User: What is the target? Here is its sequence: MVLTFWAPWCGVCKAEASTLSALQGTVGGSAHVLSVAVAYEDEEDVCRFAREHSVDYPVLLGSEELRRAYGVEQFPTTFFVSSEGRLERAAVGYTTRLGLLWRMWL

And here is the starting antibody Fv: VH: QVQLQQSGPELVKPGVSVKISCKASGYIFTNSQMYWVKQRPGQGLEWIGWILPYNGETKYNEKFKGKATLTADTSSSTASMQLSSLTSEDSAVYFCARQYSYYTYYWGQGTSVTVSS VL: DIVLTQSPASLAVSLGQRATISCRASESYDDDSSDYLNWYQQKPGQPPKLLIYRVSRLQSGIPARFSGSGSRTDFTLTINPVEADDVATYYCQQDYNDILTFGSGTKLEIK

A model of the two together, with the target as the first chain:
Amino acid sequence: MVLTFWAPWCGVCKAEASTLSALQGTVGGSAHVLSVAVAYEDEEDVCRFAREHSVDYPVLLGSEELRRAYGVEQFPTTFFVSSEGRLERAAVGYTTRLGLLWRMWL
Amino acid sequence: QVQLQQSGPELVKPGVSVKISCKASGYIFTNSQMYWVKQRPGQGLEWIGWILPYNGETKYNEKFKGKATLTADTSSSTASMQLSSLTSEDSAVYFCARQYSYYTYYWGQGTSVTVSS
Amino acid sequence: DIVLTQSPASLAVSLGQRATISCRASESYDDDSSDYLNWYQQKPGQPPKLLIYRVSRLQSGIPARFSGSGSRTDFTLTINPVEADDVATYYCQQDYNDILTFGSGTKLEIK
Repeated sequence: MVLTFWAPWCGVCKAEASTLSALQGTVGGSAHVLSVAVAYEDEEDVCRFAREHSVDYPVLLGSEELRRAYGVEQFPTTFFVSSEGRLERAAVGYTTRLGLLWRMWL
Repeated sequence: QVQLQQSGPELVKPGVSVKISCKASGYIFTNSQMYWVKQRPGQGLEWIGWILPYNGETKYNEKFKGKATLTADTSSSTASMQLSSLTSEDSAVYFCARQYSYYTYYWGQGTSVTVSS
Repeated sequence: DIVLTQSPASLAVSLGQRATISCRASESYDDDSSDYLNWYQQKPGQPPKLLIYRVSRLQSGIPARFSGSGSRTDFTLTINPVEADDVATYYCQQDYNDILTFGSGTKLEIK
């Protein structure tokens, strides 16, 4: 599973949105893209981001506590989660679709 | 806190180029687009374009393609705009602005460019 | 492409009275993105200063005599009561797909 933390004001997150949508289509049922929006004042900011950037993968509304628990200081931050639920790797910043696929299959 | 400090006033002759800068502090410079806006004397605000310093991606208002070139230097947290082939129509105040929450912007103080013969 | 048209282009109001400034968008978005209309105040030699965001939300540090309303294509900034410090030009602004669109501007003066 790919778990990504992002913020609606983040320009790099806007650039990554299409990559995450493409990855969701590529992996099908074998893995899932899940995103967690954080560092927003109003959940409508998150909804606007999703509409404006045609987000078609799941979006969860996160909290500052959740962000800190995962140690997320920069956006976007992407974790690769095993079938057992372990956090196996993290990538900070924009990651291409090929880079995400490669990290998922290590 | 976010601060955007722009370079000082420019008085230039027609036909040359000028480069104005915007030094950012108080946020992760690479993480947000830097926007540039033109305002002629007594006129409104006009969007020029933006640059994402992370990867150098740019988007320009068609009106300013060929006139403005946006760059960013991540080591100094400085965005720059070069204006080429200056004419009197380019005499204006130019602002940099950085997006933050609610799709709103922090603004620099502006840089005056005066093109005179 | 969205054009924001403000009216009036200039406005003279007595101290203590109400000023009303209109902003009309040439189109509305297919969703509620038009609810992200901002209002800025600009004084000569200064950058724009945010007054109102998301149509009606007052920015921190801005006096409550500023208020905003509207939806879809029709938006209003109200200043009540007008004070001498309010002499400035006011702009509405929208962001759509990272394209900044500004209103034509309204200059406020005191009678």

Expert: It is a TlpA disulfide reductase family protein from Archangium, possibly a single domain of it.

User: Where does the antibody sit?

Expert: VH covers the target's Gly11, Val12 and Tyr94 and reaches Lys14 and Glu41. VL mainly faces a charged stretch including the target's Asp42, Glu44, Asp45 and Arg48. Numbering runs sequentially along each chain. Every structure and outcome here is a computed prediction, with no laboratory measurement behind it. Each design is compared with the reference, the best one so far.

User: How does VH Q33H/S101K fare against the starting design?

Expert: It is predicted to fare worse. VH Gln33 in CDR-H1 only grazes the target's Gly11 and Lys14, and VH Ser101 in CDR-H3 only grazes its Trp9. The variant has no reliable pose, so contacts cannot explain the decline. The start remains the reference.

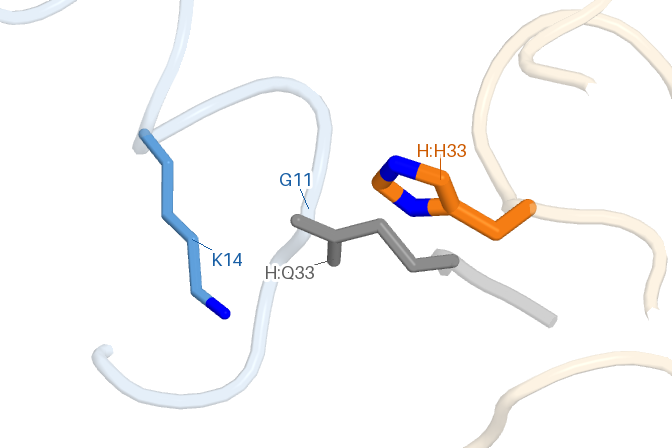
VH Q33H near target Gly11 and Lys14, with the old side chain gray, the new one orange and target residues blue. Each close-up shows one of several predicted models, with close polar atoms joined by dashes; the description keeps to bonds found in a majority of the models.

User: Say whether VH Q99E/T104R raises binding.

Expert: It does, in the prediction. In CDR-H3, Glu99 turns a hydrogen bond with target Lys14 into a salt bridge and rests against target Trp9. Arg104 forms a salt bridge with target Glu41, where threonine had no steady contact. VH Tyr102 and Tyr103 also gain hydrogen bonds to target Glu52. Matching charges probably helps, though the substitutions cannot be credited separately. This becomes the reference.

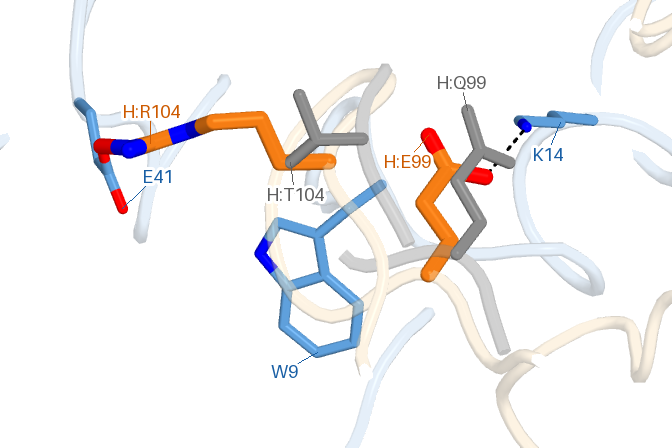
VH Q99E/T104R with target Trp9, Lys14 and Glu41.

User: What consequence does VL Y36D have for binding?

Expert: Predicted binding becomes much weaker. VL Tyr36, in CDR-L1, lies against the target's Glu44, Asp45 and Arg48, hydrogen bonding to both acidic residues' backbones and to the Asp45 side chain. With aspartate, no dependable pose emerges. Losing the ring and putting negative charge beside two acids are plausible causes. Tyrosine stays.

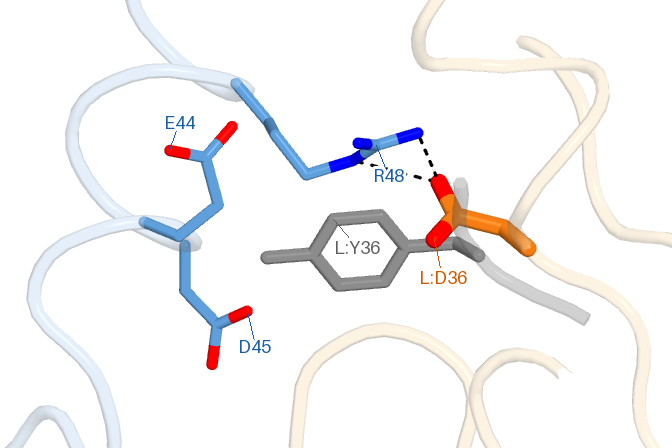
VL Y36D with target Glu44, Asp45 and Arg48.

User: How does VL Y29F/N97L alter recognition of the target?

Expert: Predicted recognition is essentially unchanged. Position 29 in CDR-L1 merely brushes target Arg48 with either ring. In CDR-L3, Leu97 packs against target Glu52, which asparagine hardly reached, but a nonpolar group probably gains little beside an acid. The reference stands.

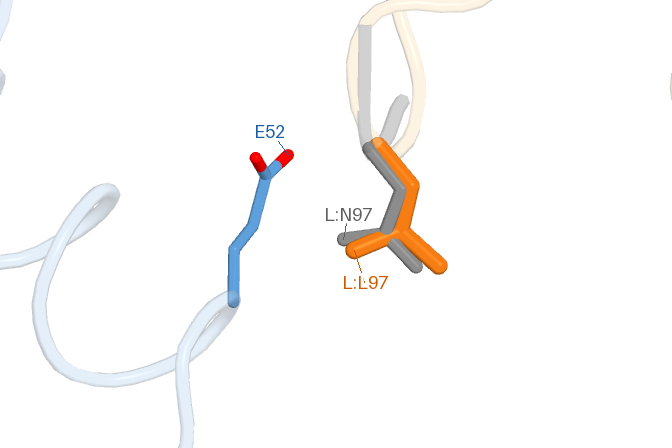
VL N97L with target Glu52.

User: True or false: VL D31Q/D98Y strengthens binding.

Expert: False; predicted binding gets weaker. Position 31 in CDR-L1 has no steady contact in either this design or the reference. In CDR-L3, Tyr98 touches the target's Lys14 and His53 and hydrogen bonds to the histidine, but gives up aspartate's salt bridge with Lys14. That charge pair may be worth more than the new contacts. Neither substitution is kept.

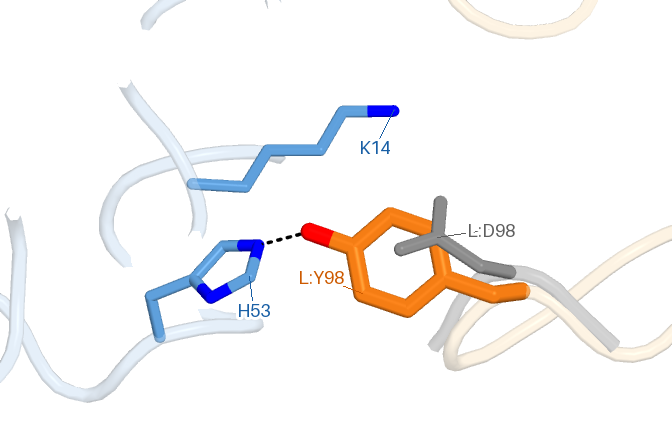
VL D98Y with target Lys14 and His53.

User: Is VL Y96L expected to increase affinity?

Expert: No; little change is expected. Both side chains at this CDR-L3 position only skim the target's Arg48 and Glu52, so the ring seems dispensable. VL Tyr29 gains contact with that arginine, without evident benefit. The reference stays.

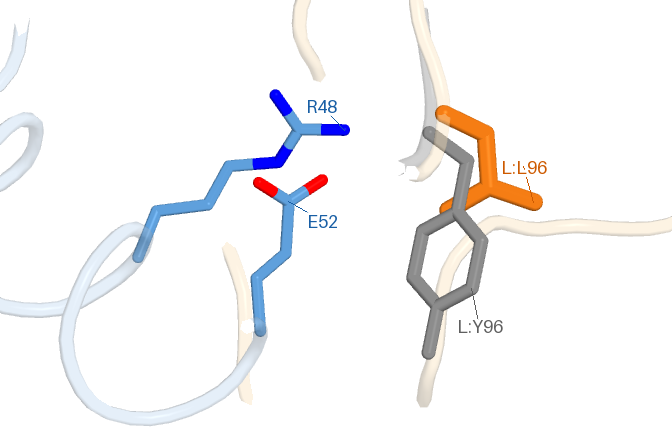
VL Y96L with target Arg48 and Glu52.

User: How does VH Y54F/VL D98Y fare against the reference?

Expert: It is predicted to fare far worse. VH Tyr54, in CDR-H2, nestles against the target's Val12, Gly93 and Tyr94 and hydrogen bonds to the Tyr94 backbone. Phenylalanine lacks its hydroxyl, and VL Tyr98 again removes the charge facing target Lys14. No convincing pose remains. Weakening two separate anchors together may be the cause, and the design is dropped.

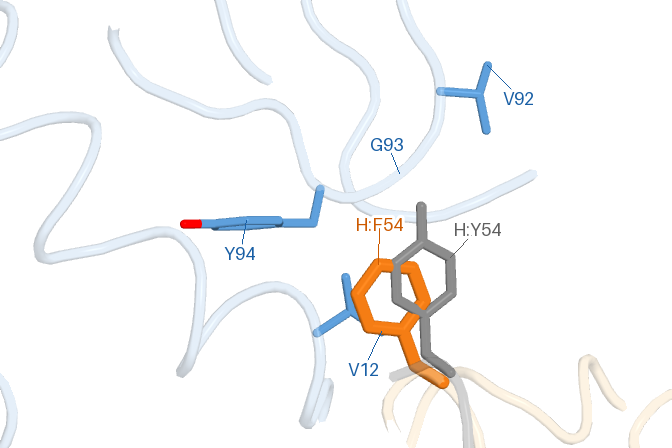
VH Y54F with target Val12, Val92, Gly93 and Tyr94.

User: Say whether VH Y100F/S101Y raises binding.

Expert: It doesn't; it lowers predicted binding. Position 100 in CDR-H3 hardly touches target Trp9 either way. Tyr101 leans on that tryptophan but loses the hydrogen bond serine makes to target Glu41 in this reference. VH Tyr102 also loses its hold on target Phe49 and Glu52. The added bulk may shift the loop, outweighing new bonds from VL Tyr53 and Arg54 to target Glu41 and Asp45, respectively. The reference holds.

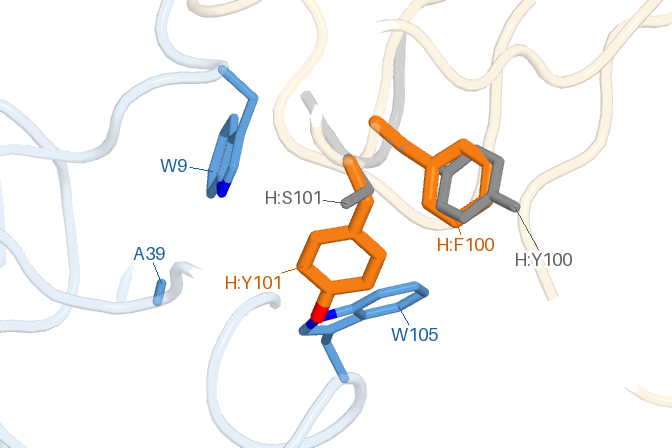
VH Y100F/S101Y with target Trp9, Ala39 and Trp105, the old binder laid onto the new pose.

User: What consequence does VH S101D have for binding?

Expert: Predicted binding becomes much weaker. Aspartate replaces the serine that hydrogen bonds to target Glu41, and the complex cannot be placed with confidence. Repulsion between the two acids is a likely explanation. Serine is retained.

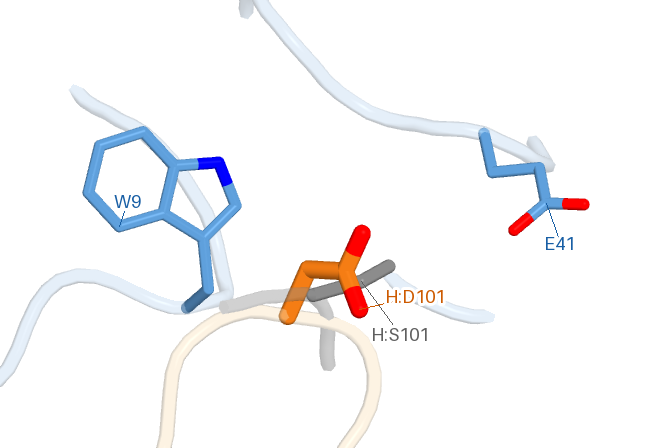
VH S101D with target Trp9 and Glu41.

User: How does VH S32I alter recognition?

Expert: Predicted recognition improves. Serine at this CDR-H1 position scarcely reaches the target's Trp9 and Gly11, whereas isoleucine packs against the tryptophan. Neighbouring VH Asn31 also gains contact with target Val12. A branched nonpolar side chain appears to suit the aromatic surface. This is the new reference.

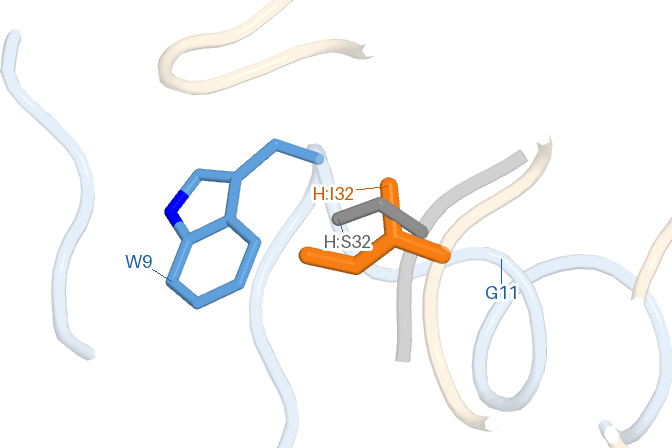
VH S32I with target Trp9 and Gly11.

User: True or false: VH Y54L/Y103Q strengthens binding.

Expert: False; predicted binding gets weaker. Leu54 still touches the target's Val12 and Tyr94 but loses Gly93 and the backbone hydrogen bond. In CDR-H3, Gln103 gives up tyrosine's packing and hydrogen bond with target Glu52. VH Tyr102 loses target Phe49, while VL Tyr29 gains target Arg48. Either substitution could be responsible, and neither is kept. A pose survives here, so a missing hydroxyl at 54 need not abolish it.

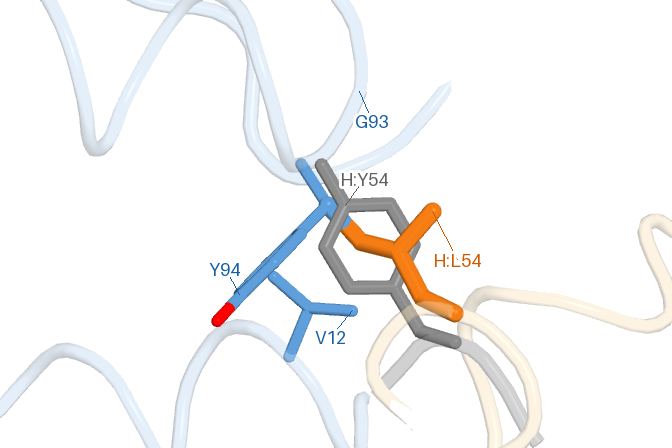
VH Y54L with target Val12, Gly93 and Tyr94.

User: Is VH I32F/VL Y36E expected to increase affinity?

Expert: No; a large decrease is expected. The substitutions replace the isoleucine against target Trp9 and the tyrosine against target Glu44, Asp45 and Arg48, leaving no trustworthy pose. The result echoes VL Y36D, suggesting that an acid is again unwelcome there, so VH Phe32 cannot be judged separately. The reference is unchanged.

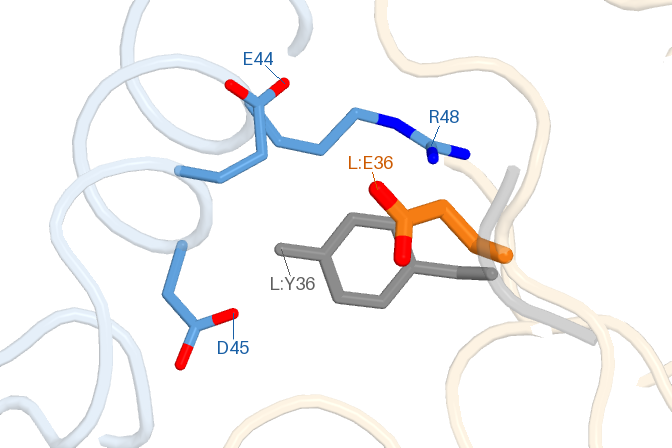
VL Y36E with target Glu44, Asp45 and Arg48, the variant laid onto the earlier design's pose.

User: How does VH Q33H/S101K fare on the current reference?

Expert: It is predicted to fare better. His33 packs against target Gly11, which glutamine only grazed. Lys101 trades serine's hydrogen bond for packing against target Glu41, a compatible charge although no salt bridge appears. VL Arg54 gains a salt bridge with target Asp45, while VL Asp98 comes near the like-charged target Glu52. This same pair hurt the starting design, so its benefit seems to depend on the substitutions adopted since. It becomes the reference.

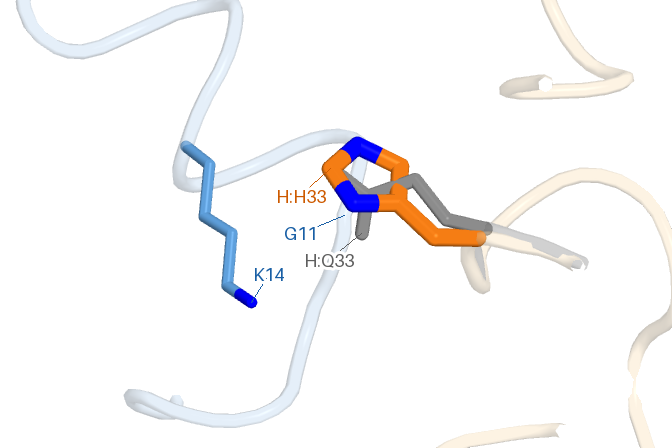
VH Q33H with target Gly11 and Lys14.

User: Say whether VH Y100K/VL Q59N raises binding.

Expert: It doesn't; it lowers predicted binding. VH position 100 still just brushes target Trp9, and VL position 59 in CDR-L2 has no steady contact before or after, so direct contacts explain little. Elsewhere, VH His33 gains target Lys14, but VH Tyr103 loses packing on target Glu52 and VL Asp32 approaches the like-charged target Glu44. The effect may be indirect. The reference stays.

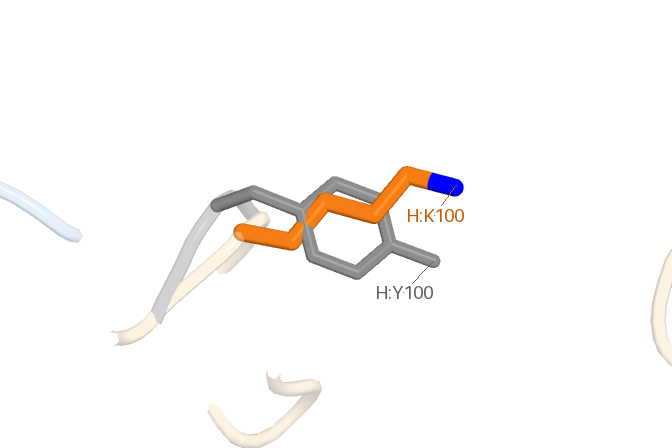
VH Y100K, with no target residue close enough to be drawn.

User: What consequence does VL D32Y/Q59N have for binding?

Expert: Predicted binding becomes weaker. In CDR-L1, Tyr32 lies against target Arg51, where aspartate had no steady contact, and Asn59 stays clear of the target. These contacts don't account for the decline. Neither substitution is carried forward.

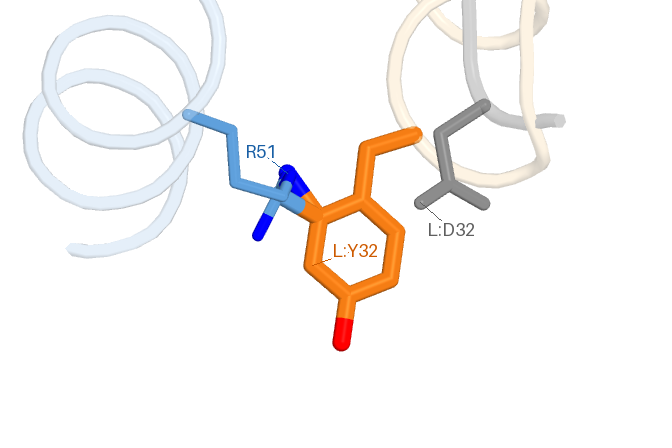
VL D32Y with target Arg51.

User: How does VH Y103G/VL D32Y alter recognition?

Expert: Predicted recognition worsens. VH Gly103 loses tyrosine's hydrogen bond and packing with target Glu52, and may loosen the loop. VL Tyr32 touches target Glu44 and Arg51, VL Asp95 gains a salt bridge with target Arg48, VH His33 reaches target Lys14, and VL Asp98 no longer crowds target Glu52. These gains apparently fall short, though the blame cannot be assigned to one substitution. The reference stands.

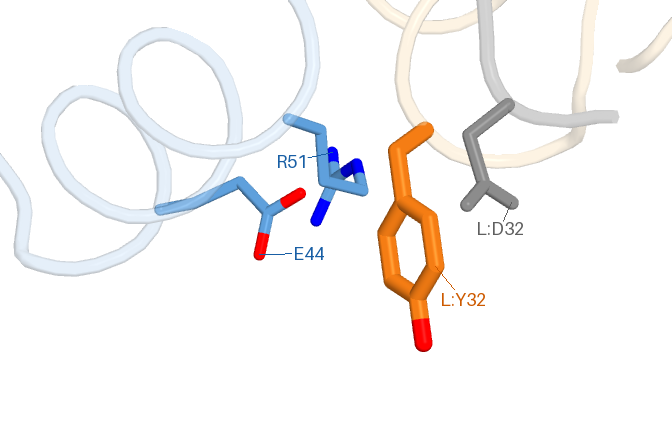
VL D32Y with target Glu44 and Arg51.

User: Which design is best overall?

Expert: It carries VH S32I/Q33H/Q99E/S101K/T104R, with VL unchanged. It is predicted to bind far better than the start, with moderate confidence in the interface. Its sequence is: VH: QVQLQQSGPELVKPGVSVKISCKASGYIFTNIHMYWVKQRPGQGLEWIGWILPYNGETKYNEKFKGKATLTADTSSSTASMQLSSLTSEDSAVYFCAREYKYYRYYWGQGTSVTVSS VL: DIVLTQSPASLAVSLGQRATISCRASESYDDDSSDYLNWYQQKPGQPPKLLIYRVSRLQSGIPARFSGSGSRTDFTLTINPVEADDVATYYCQQDYNDILTFGSGTKLEIK

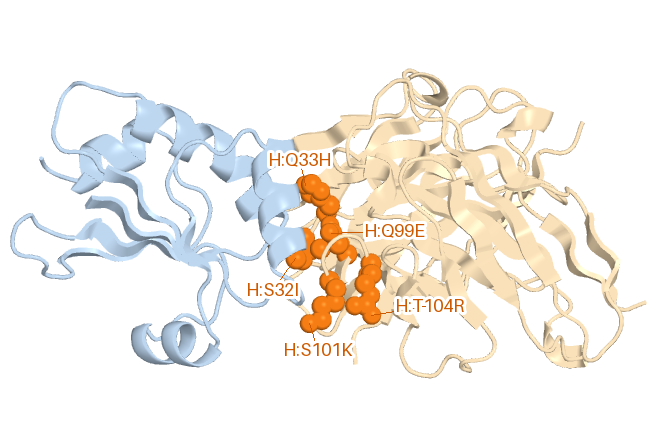
The whole final complex, with the target pale blue, the binder pale orange and side chains that differ from the start as orange spheres.

User: What does this target want from a binder?

Expert: The predictions favor matched charges: VH Glu99 and VL Asp98 for target Lys14, VH Arg104 for target Glu41, and VL Arg54 and Arg57 for the acidic patch around target Asp42. They favor nonpolar VH Ile32 against target Trp9, and VH His33 with Lys101 only in the improved background.

Tyrosines that both pack and hydrogen bond carry much of the modelled interface: VL Tyr36 at target Asp45, VH Tyr54 at target Tyr94, VH Tyr102 at target Phe49, and VH Tyr103 at target Glu52. VL positions 29, 96 and 97 appear tolerant of the substitutions tried.

Above all, the predictions disfavor acids at VL 36 and VH 101, which face the target's own acids. Designs that trade away an anchoring tyrosine or VL Asp98 also fare worse, even when they add contacts elsewhere.